Reading a nanobody interface through its substitutions

The starting design is a 122-residue nanobody that sits across helices and loops of its target, mitochondrial Cx9C motif-containing protein 4 from leotiomyceta.

Target sequence, possibly one domain of the protein: MEGVDADPPCHPQACAIQACLTKNSYNEAKCRNQIIQLYKCCNALYTQKGEDAKTPSCPKSSLLKLKLKQIENGDF

Starting nanobody: QVQLQESGGGLVQPGGSLRLSCAASGFTFMFYTTSWVRQAPGEGREWVSSISAFNDETYYDDSVKGRFTIARDNVKNTLYLLMDSLKSDDTAVYYCTTAGIHSVGRARFDVWGQGTQVTVSS

Structure prediction before any mutation:
Amino acid sequence: MEGVDADPPCHPQACAIQACLTKNSYNEAKCRNQIIQLYKCCNALYTQKGEDAKTPSCPKSSLLKLKLKQIENGDF
Amino acid sequence: QVQLQESGGGLVQPGGSLRLSCAASGFTFMFYTTSWVRQAPGEGREWVSSISAFNDETYYDDSVKGRFTIARDNVKNTLYLLMDSLKSDDTAVYYCTTAGIHSVGRARFDVWGQGTQVTVSS
């Protein structure tokens, strides 16, 4: 998964969200793809490195699981 | 439309505690560095505390370190300021905001709540 090996892990994906929000006047609906890519990177990180992995770019694993479920259900 | 609404202010004695809340609609706190800022009567706005996007790193003005705790509940999408050991100097209107330490980048995005009054007096 791209970003898992970045320093810090998933940093490119977090930066992509910030760039997208800035470019789109903080309209989160226009940045859903970047948000999904961050969640996927963070999921891969926790799967590969354990749920105790730490990075400034990722929410805690419990919140991530909730967000991924919301994406699966179309509720994001 | 992005909206922020603070609550939890009130009158408290010195040494007391309060918990301020900020509810958001149209705005996901986790994606932004968010802050508490206060303003006493006749004075300018004073940054109090910030919490970073994503990983919940916290920052405090020296005047409130050890007494105030900023927190974010990303499930309820709510920002909090837990205030302990309150002093008369803490009397102010407290605002929840995306403004704080100056943002990096080409555009600055500032959303402010209406404010909630905190009064510390004997």

Numbering runs sequentially along each chain, without an antibody scheme. In CDR1, the binder's first recognition loop, Thr28, Met30, Phe31 and Tyr32 lie against a largely helical target surface. In CDR2, Phe54 and Asn55 meet the target loop around Pro56. Framework Asn74 rests on target Leu63, and Phe109 of CDR3 on target Tyr26. Every substitution below is in the binder and is judged against the parent sequence, the best design so far. All structures and outcomes are computed predictions, untested by experiment.

1. Q: Binder Phe54 touches target Ala14, Ile17, Leu38 and Ser57, while Asn55 touches target Pro56. Does predicted binding go up, go down or stay flat with p.Phe54Leu and p.Asn55Gly? A: Down. The binder sits differently, with Leu54 against target Ala14, Cys15 and Gln18, and Gly55 lacking a steady partner. Smaller side chains may anchor CDR2 less well.

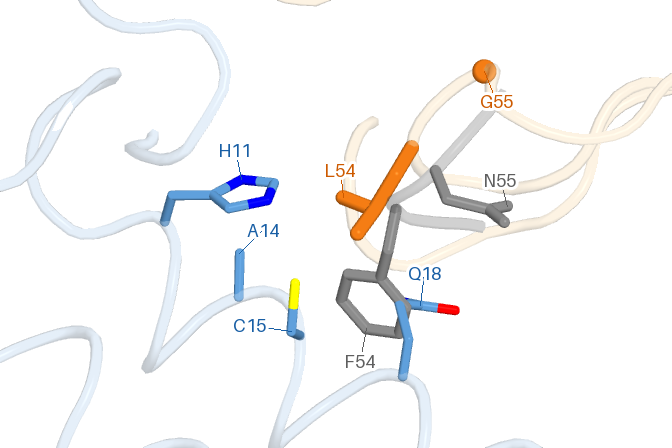
Substitutions p.Phe54Leu and p.Asn55Gly, with the old binder overlaid on the new pose: old side chains gray, new orange, and target His11, Ala14, Cys15 and Gln18 blue. Here and below, any dashes link polar atoms that lie close in one sampled model; only those that persist from model to model count as bonds in the text.

2. Q: Binder Phe31 lies against target Glu28 and Ile35 and has a backbone hydrogen bond with target Gln18. How does p.Phe31Thr alter the interaction? A: The predicted interaction is greatly diminished, and the binder has no reliable placement. Threonine is probably too short to cover the surface under the ring.

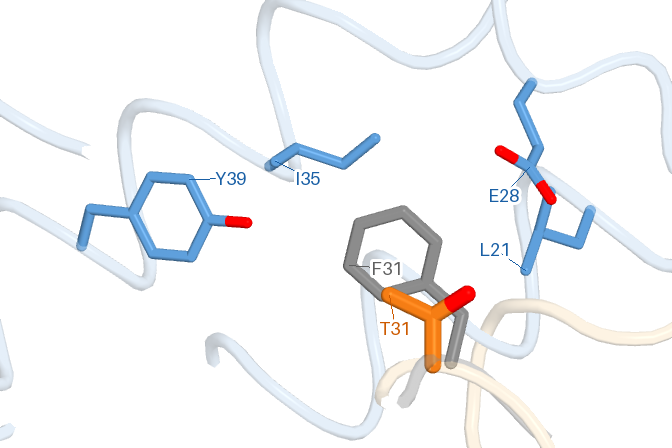
The p.Phe31Thr variant overlaid on the parent's pose, with target Leu21, Glu28, Ile35 and Tyr39.

3. Q: Binder Phe31 leans on target Ile35, whereas Ala107 in CDR3 has no lasting contact. Is p.Phe31Met with p.Ala107Trp an upgrade over the parent sequence? A: No, it's a large predicted downgrade, with no clear pose. Flexible methionine may replace a flat ring poorly, though the bulky tryptophan could also be responsible.

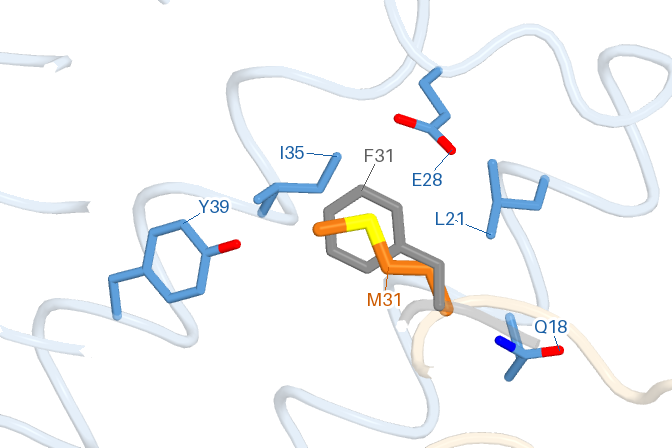
Substitution p.Phe31Met beside target Gln18, Leu21, Glu28, Ile35 and Tyr39.

4. Q: Binder Phe54 sits among target Ala14, Ile17, Leu38 and Ser57. Tighter or looser binding after p.Phe54Tyr? A: Tighter, as modelled, and Tyr54 is carried forward. It trades target Ile17 for Cys58 and adds a hydrogen bond to target Gln18, while binder Met30 loses target Leu63. Tyrosine likely suits this site by keeping the ring and offering a hydroxyl to a polar neighbor.

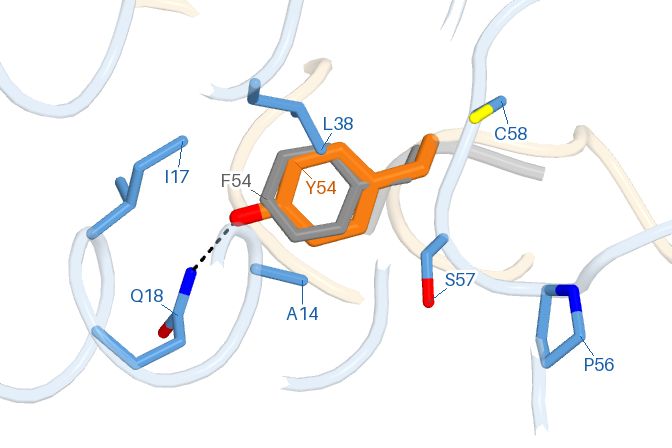
Substitution p.Phe54Tyr among target Ala14, Ile17, Gln18, Leu38, Ser57 and Cys58.

5. Q: Binder Thr28 hydrogen-bonds to target Glu28, and binder Tyr54 to target Gln18. Up, down or flat with p.Thr28Arg and p.Tyr54Ile? A: Predicted binding is far down, and the pose is uncertain. Isoleucine lacks both ring and hydroxyl, and arginine may be repelled by nearby target Lys67. Either could explain the drop.

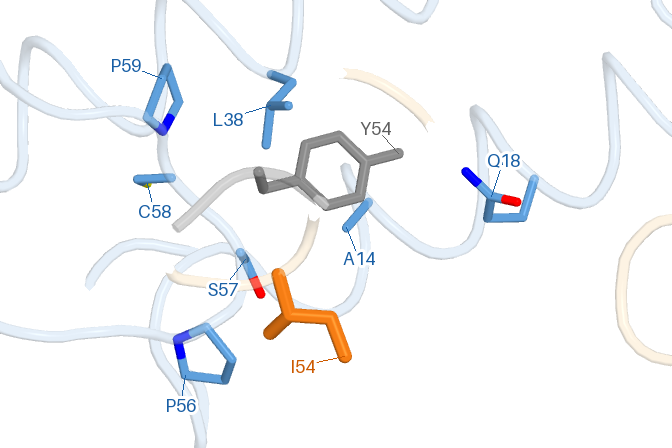
Substitution p.Tyr54Ile overlaid on the parent's pose, near target Ala14, Gln18, Leu38 and Ser57.

6. Q: Binder Met30 contacts target Tyr39 and Pro59, and binder Phe109 contacts target Tyr26. How do p.Met30Leu and p.Phe109Lys alter the interaction? A: The computed interaction is sharply diminished, leaving no dependable contacts to inspect. Swapping a ring for a charge is the harsher chemical change, but this pair cannot separate the two effects.

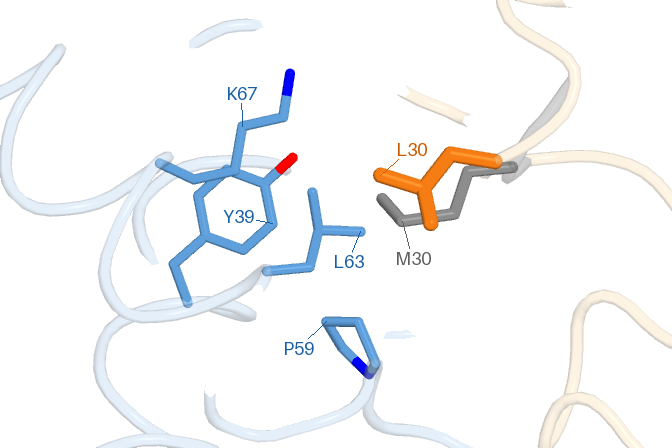
Substitution p.Met30Leu overlaid on the parent's pose, with target Tyr39, Pro59, Leu63 and Lys67.

7. Q: Binder Met30 offers target Tyr39 and Pro59 a nonpolar chain. Is p.Met30Asp an upgrade? A: No, it's a steep downgrade in predicted binding. No convincing pose emerges, probably because aspartate is short and its charge is costly to bury against those rings.

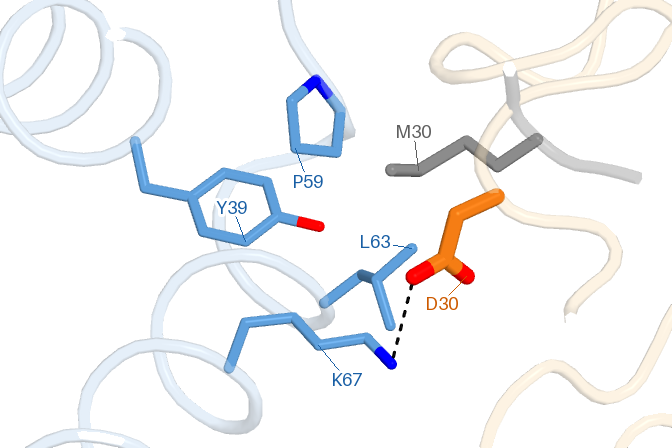
Substitution p.Met30Asp beside target Tyr39, Pro59, Leu63 and Lys67.

8. Q: Binder Phe27 in CDR1 only grazes target Glu28, and binder Asn55 rests on target Pro56. Tighter or looser after p.Phe27Ala and p.Asn55Leu? A: Much looser, by prediction, with the binder's placement unresolved. These modest contacts don't explain so large a loss. Phe27 might support the shape of CDR1, or leucine might disturb the CDR2 turn.

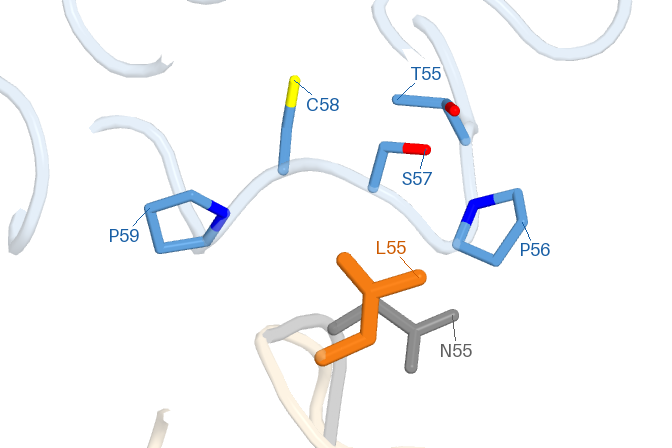
Substitution p.Asn55Leu overlaid on the parent's pose, along target Thr55 through Pro59.

9. Q: In the binder's CDR3, Arg108 brushes target Tyr26 and Phe109 presses against it. Up, down or flat with p.Arg108Lys and p.Phe109Glu? A: Expected binding is far down, without a trustworthy pose. Lysine preserves the positive charge at 108, so suspicion falls on exchanging the ring at 109 for an acid, though neither change is isolated.

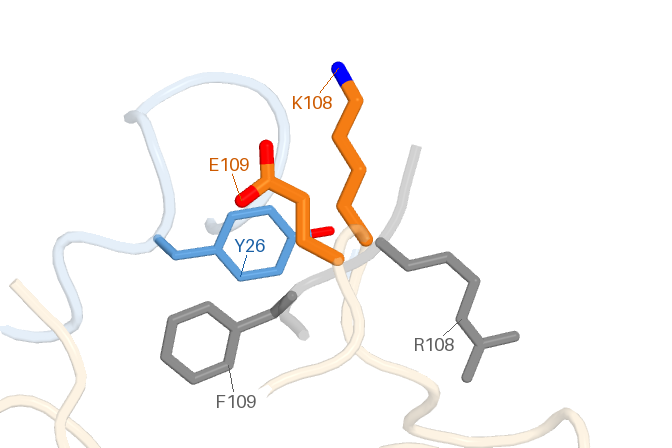
Substitutions p.Arg108Lys and p.Phe109Glu beside target Tyr26.

10. Q: Binder Asn55 touches Pro56 in the target loop. How does p.Asn55Asp alter the interaction? A: The predicted interaction is enhanced, and Asp55 joins the parent sequence. It touches the same proline, so contacts alone don't explain the gain. Aspartate has nearly the shape of asparagine, which suggests an effect of its negative charge.

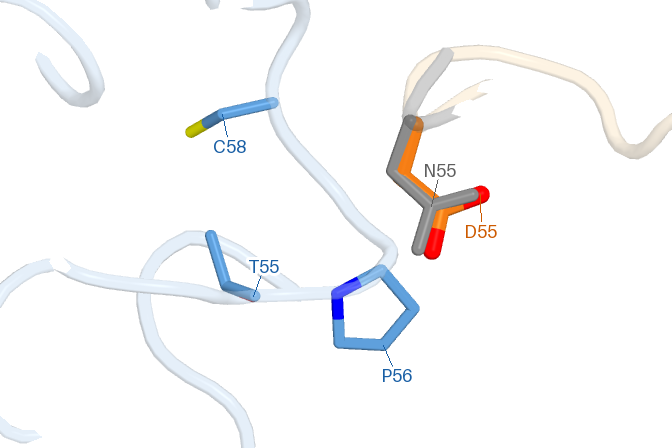
Substitution p.Asn55Asp with target Thr55, Pro56 and Cys58.

11. Q: Binder Phe31 now contacts target Ile17 as well as Glu28 and Ile35, while binder Tyr32 lies on target Leu21 and Tyr26. Is p.Phe31Trp with p.Tyr32Trp an upgrade? A: No, it's a major predicted downgrade, and the binder cannot be placed with confidence. Both positions stay aromatic, so one or both larger rings may simply lack room.

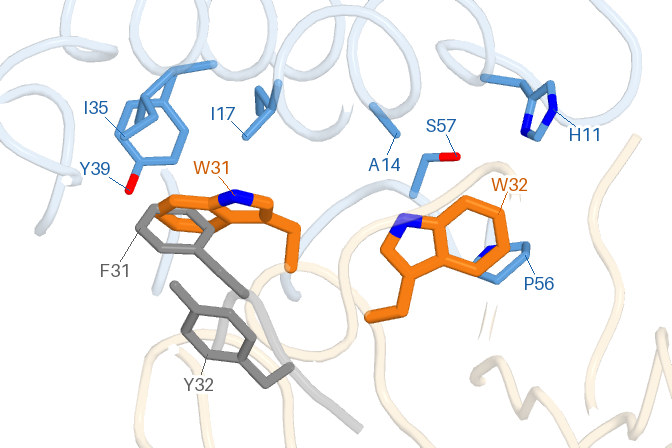
Substitutions p.Phe31Trp and p.Tyr32Trp with target residues including Ala14, Ile17, Ile35 and Tyr39.

12. Q: Binder Thr28 makes backbone and side-chain hydrogen bonds to target Glu28, and binder Met30 touches target Tyr39 and Pro59. Tighter or looser after p.Thr28Asp and p.Met30Leu? A: Tighter in the prediction, and both are kept. Asp28 retains the backbone bond and forms a salt bridge with target Lys67, while Leu30 keeps only target Tyr39. The charge pairing may help, but this trial cannot divide the credit. Leucine's acceptance here points toward Lys109 as the trouble in trial 6.

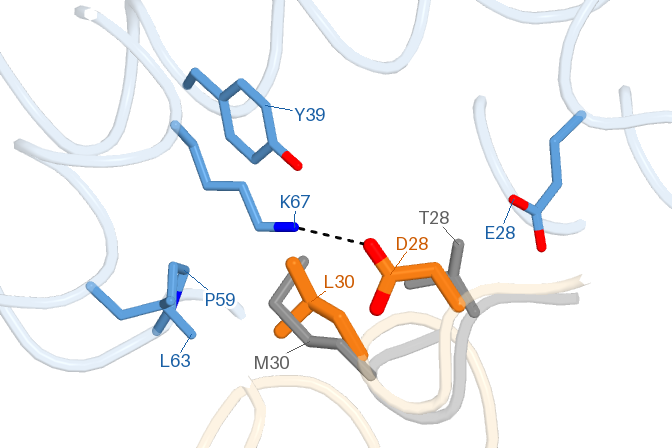
Substitutions p.Thr28Asp and p.Met30Leu with target Glu28, Tyr39, Pro59, Leu63 and Lys67.

13. Q: Binder Tyr54 contacts target Ala14, Leu38, Ser57 and Cys58 and hydrogen-bonds to Gln18. Up, down or flat with p.Tyr54Met? A: Far down, as computed. Of those partners, Met54 keeps only Leu38 and Ser57. Binder Leu30 gains target Leu63, and binder Phe31 loses target Ile17. A nonpolar chain apparently cannot stand in for the ring and its hydroxyl.

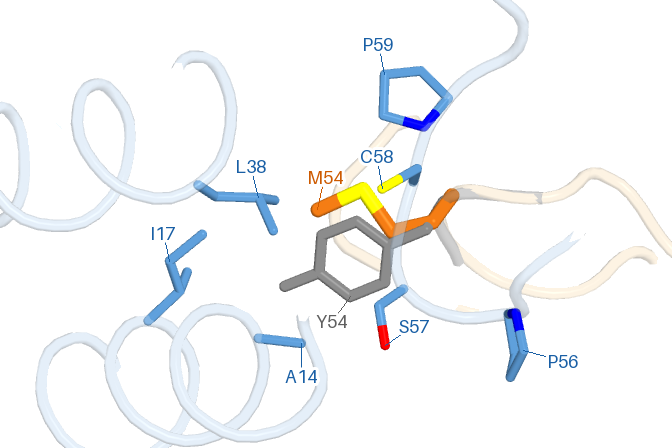
Substitution p.Tyr54Met among target Ala14, Ile17, Leu38, Ser57 and Cys58.

14. Q: Binder Phe31 covers target Ile17, Glu28 and Ile35, and binder Asp55 meets target Pro56. How do p.Phe31Ser and p.Asp55Tyr alter the interaction? A: The modelled interaction is severely diminished, with no settled pose. Small, polar serine echoes the threonine of trial 2, although trading charge for bulk at 55 may also hurt.

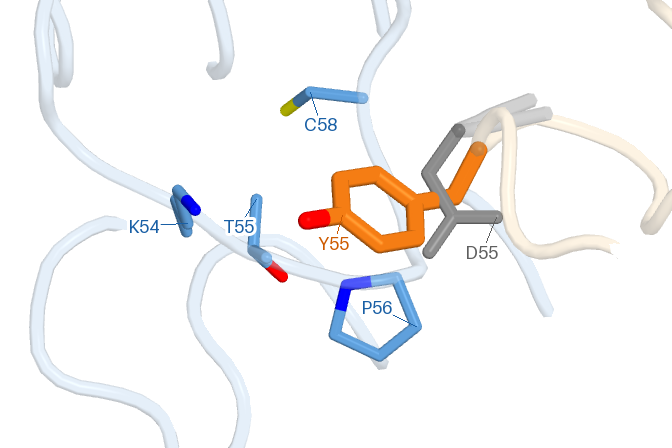
Substitution p.Asp55Tyr overlaid on the parent's pose, with target Lys54, Thr55, Pro56 and Cys58.

15. Q: Binder Asp28 pairs with target Lys67 and has a backbone bond with target Glu28. Is p.Asp28Thr an upgrade over the parent sequence? A: No, it's a predicted downgrade. Threonine regains its side-chain bond to target Glu28 but gives up the salt bridge. Binder Leu30 shifts from target Tyr39 to Leu63, and binder Phe31 loses target Ile17. This reversal isolates a benefit of Asp28, plausibly from the charge pairing and the way it seats CDR1.

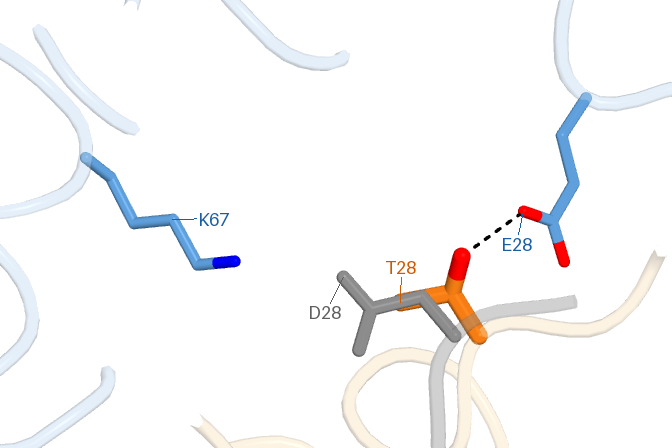
Substitution p.Asp28Thr with target Glu28 and Lys67.

16. Q: Binder Phe27 skims target Glu28, while binder Tyr54 spans the site between target Gln18, Leu38 and Ser57. Tighter or looser after p.Phe27Asn and p.Tyr54Lys? A: Much looser, by prediction, and the pose is unreliable. Lysine may bring a charge into partly nonpolar surroundings, and asparagine may deprive CDR1 of internal support.

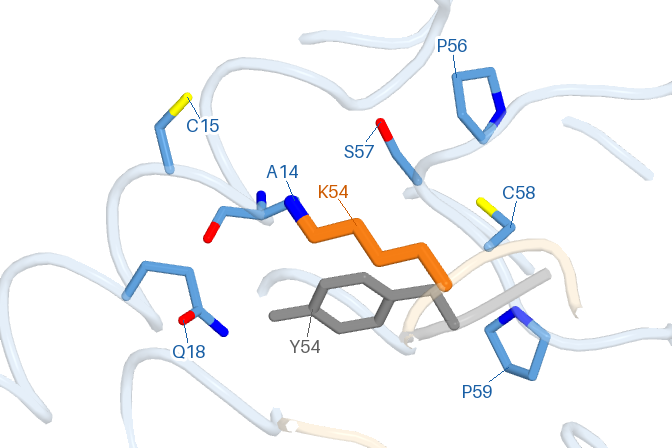
Substitution p.Tyr54Lys overlaid on the parent's pose, near target Ala14, Cys15, Gln18 and Ser57.

17. Q: Binder Tyr54 combines its bond to target Gln18 with packing against Ala14, Leu38, Ser57 and Cys58. Up, down or flat with p.Tyr54His? A: Predicted binding is far down, with no well-defined placement. Histidine is aromatic and can hydrogen-bond, but its smaller, more polar ring probably cannot match tyrosine's reach and packing.

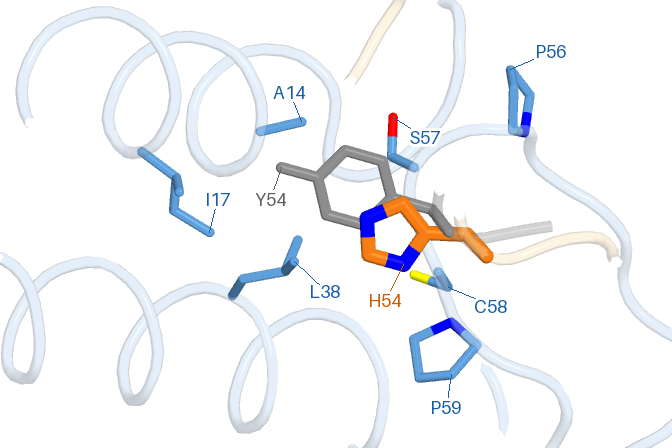
Substitution p.Tyr54His among target Ala14, Ile17, Leu38, Ser57 and Cys58.

The best design overall comes from trial 12 and carries p.Thr28Asp, p.Met30Leu, p.Phe54Tyr and p.Asn55Asp. It is predicted to bind far better than the start, and its interface is modelled with confidence.

Final nanobody: QVQLQESGGGLVQPGGSLRLSCAASGFDFLFYTTSWVRQAPGEGREWVSSISAYDDETYYDDSVKGRFTIARDNVKNTLYLLMDSLKSDDTAVYYCTTAGIHSVGRARFDVWGQGTQVTVSS

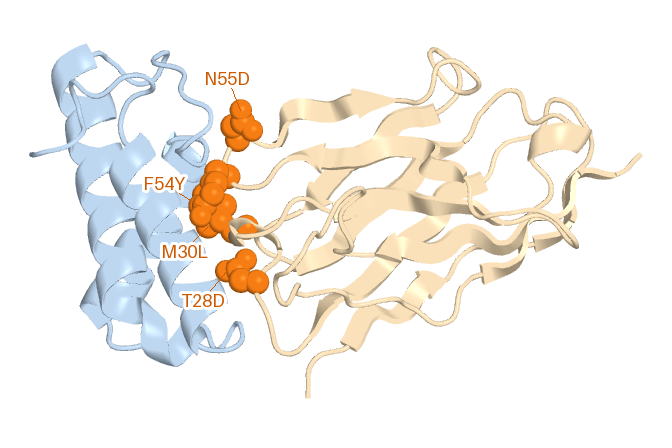
The whole final complex, with the target pale blue, the binder pale orange and side chains that differ from the start as orange spheres.

For this target, the predictions favor a binder anchored by two aromatic residues: Phe31 against target Ile17, Glu28 and Ile35, and Tyr54 between the target's helices and loop, hydrogen-bonded to Gln18. Around them, they favor aspartate at binder position 28, facing target Lys67, aspartate at 55, beside target Pro56, and a nonpolar side chain such as leucine at 30, on target Tyr39. Binder Tyr32 and Phe109, both against target Tyr26, appear worth keeping, as does Phe27, though each is changed only alongside another residue.

The predictions disfavor an acid at binder position 30, a small polar residue at 31, and methionine or histidine in place of Tyr54. Less certainly, since the evidence comes from paired substitutions, they also argue against a charge at 109 and against enlarging both 31 and 32 to tryptophan.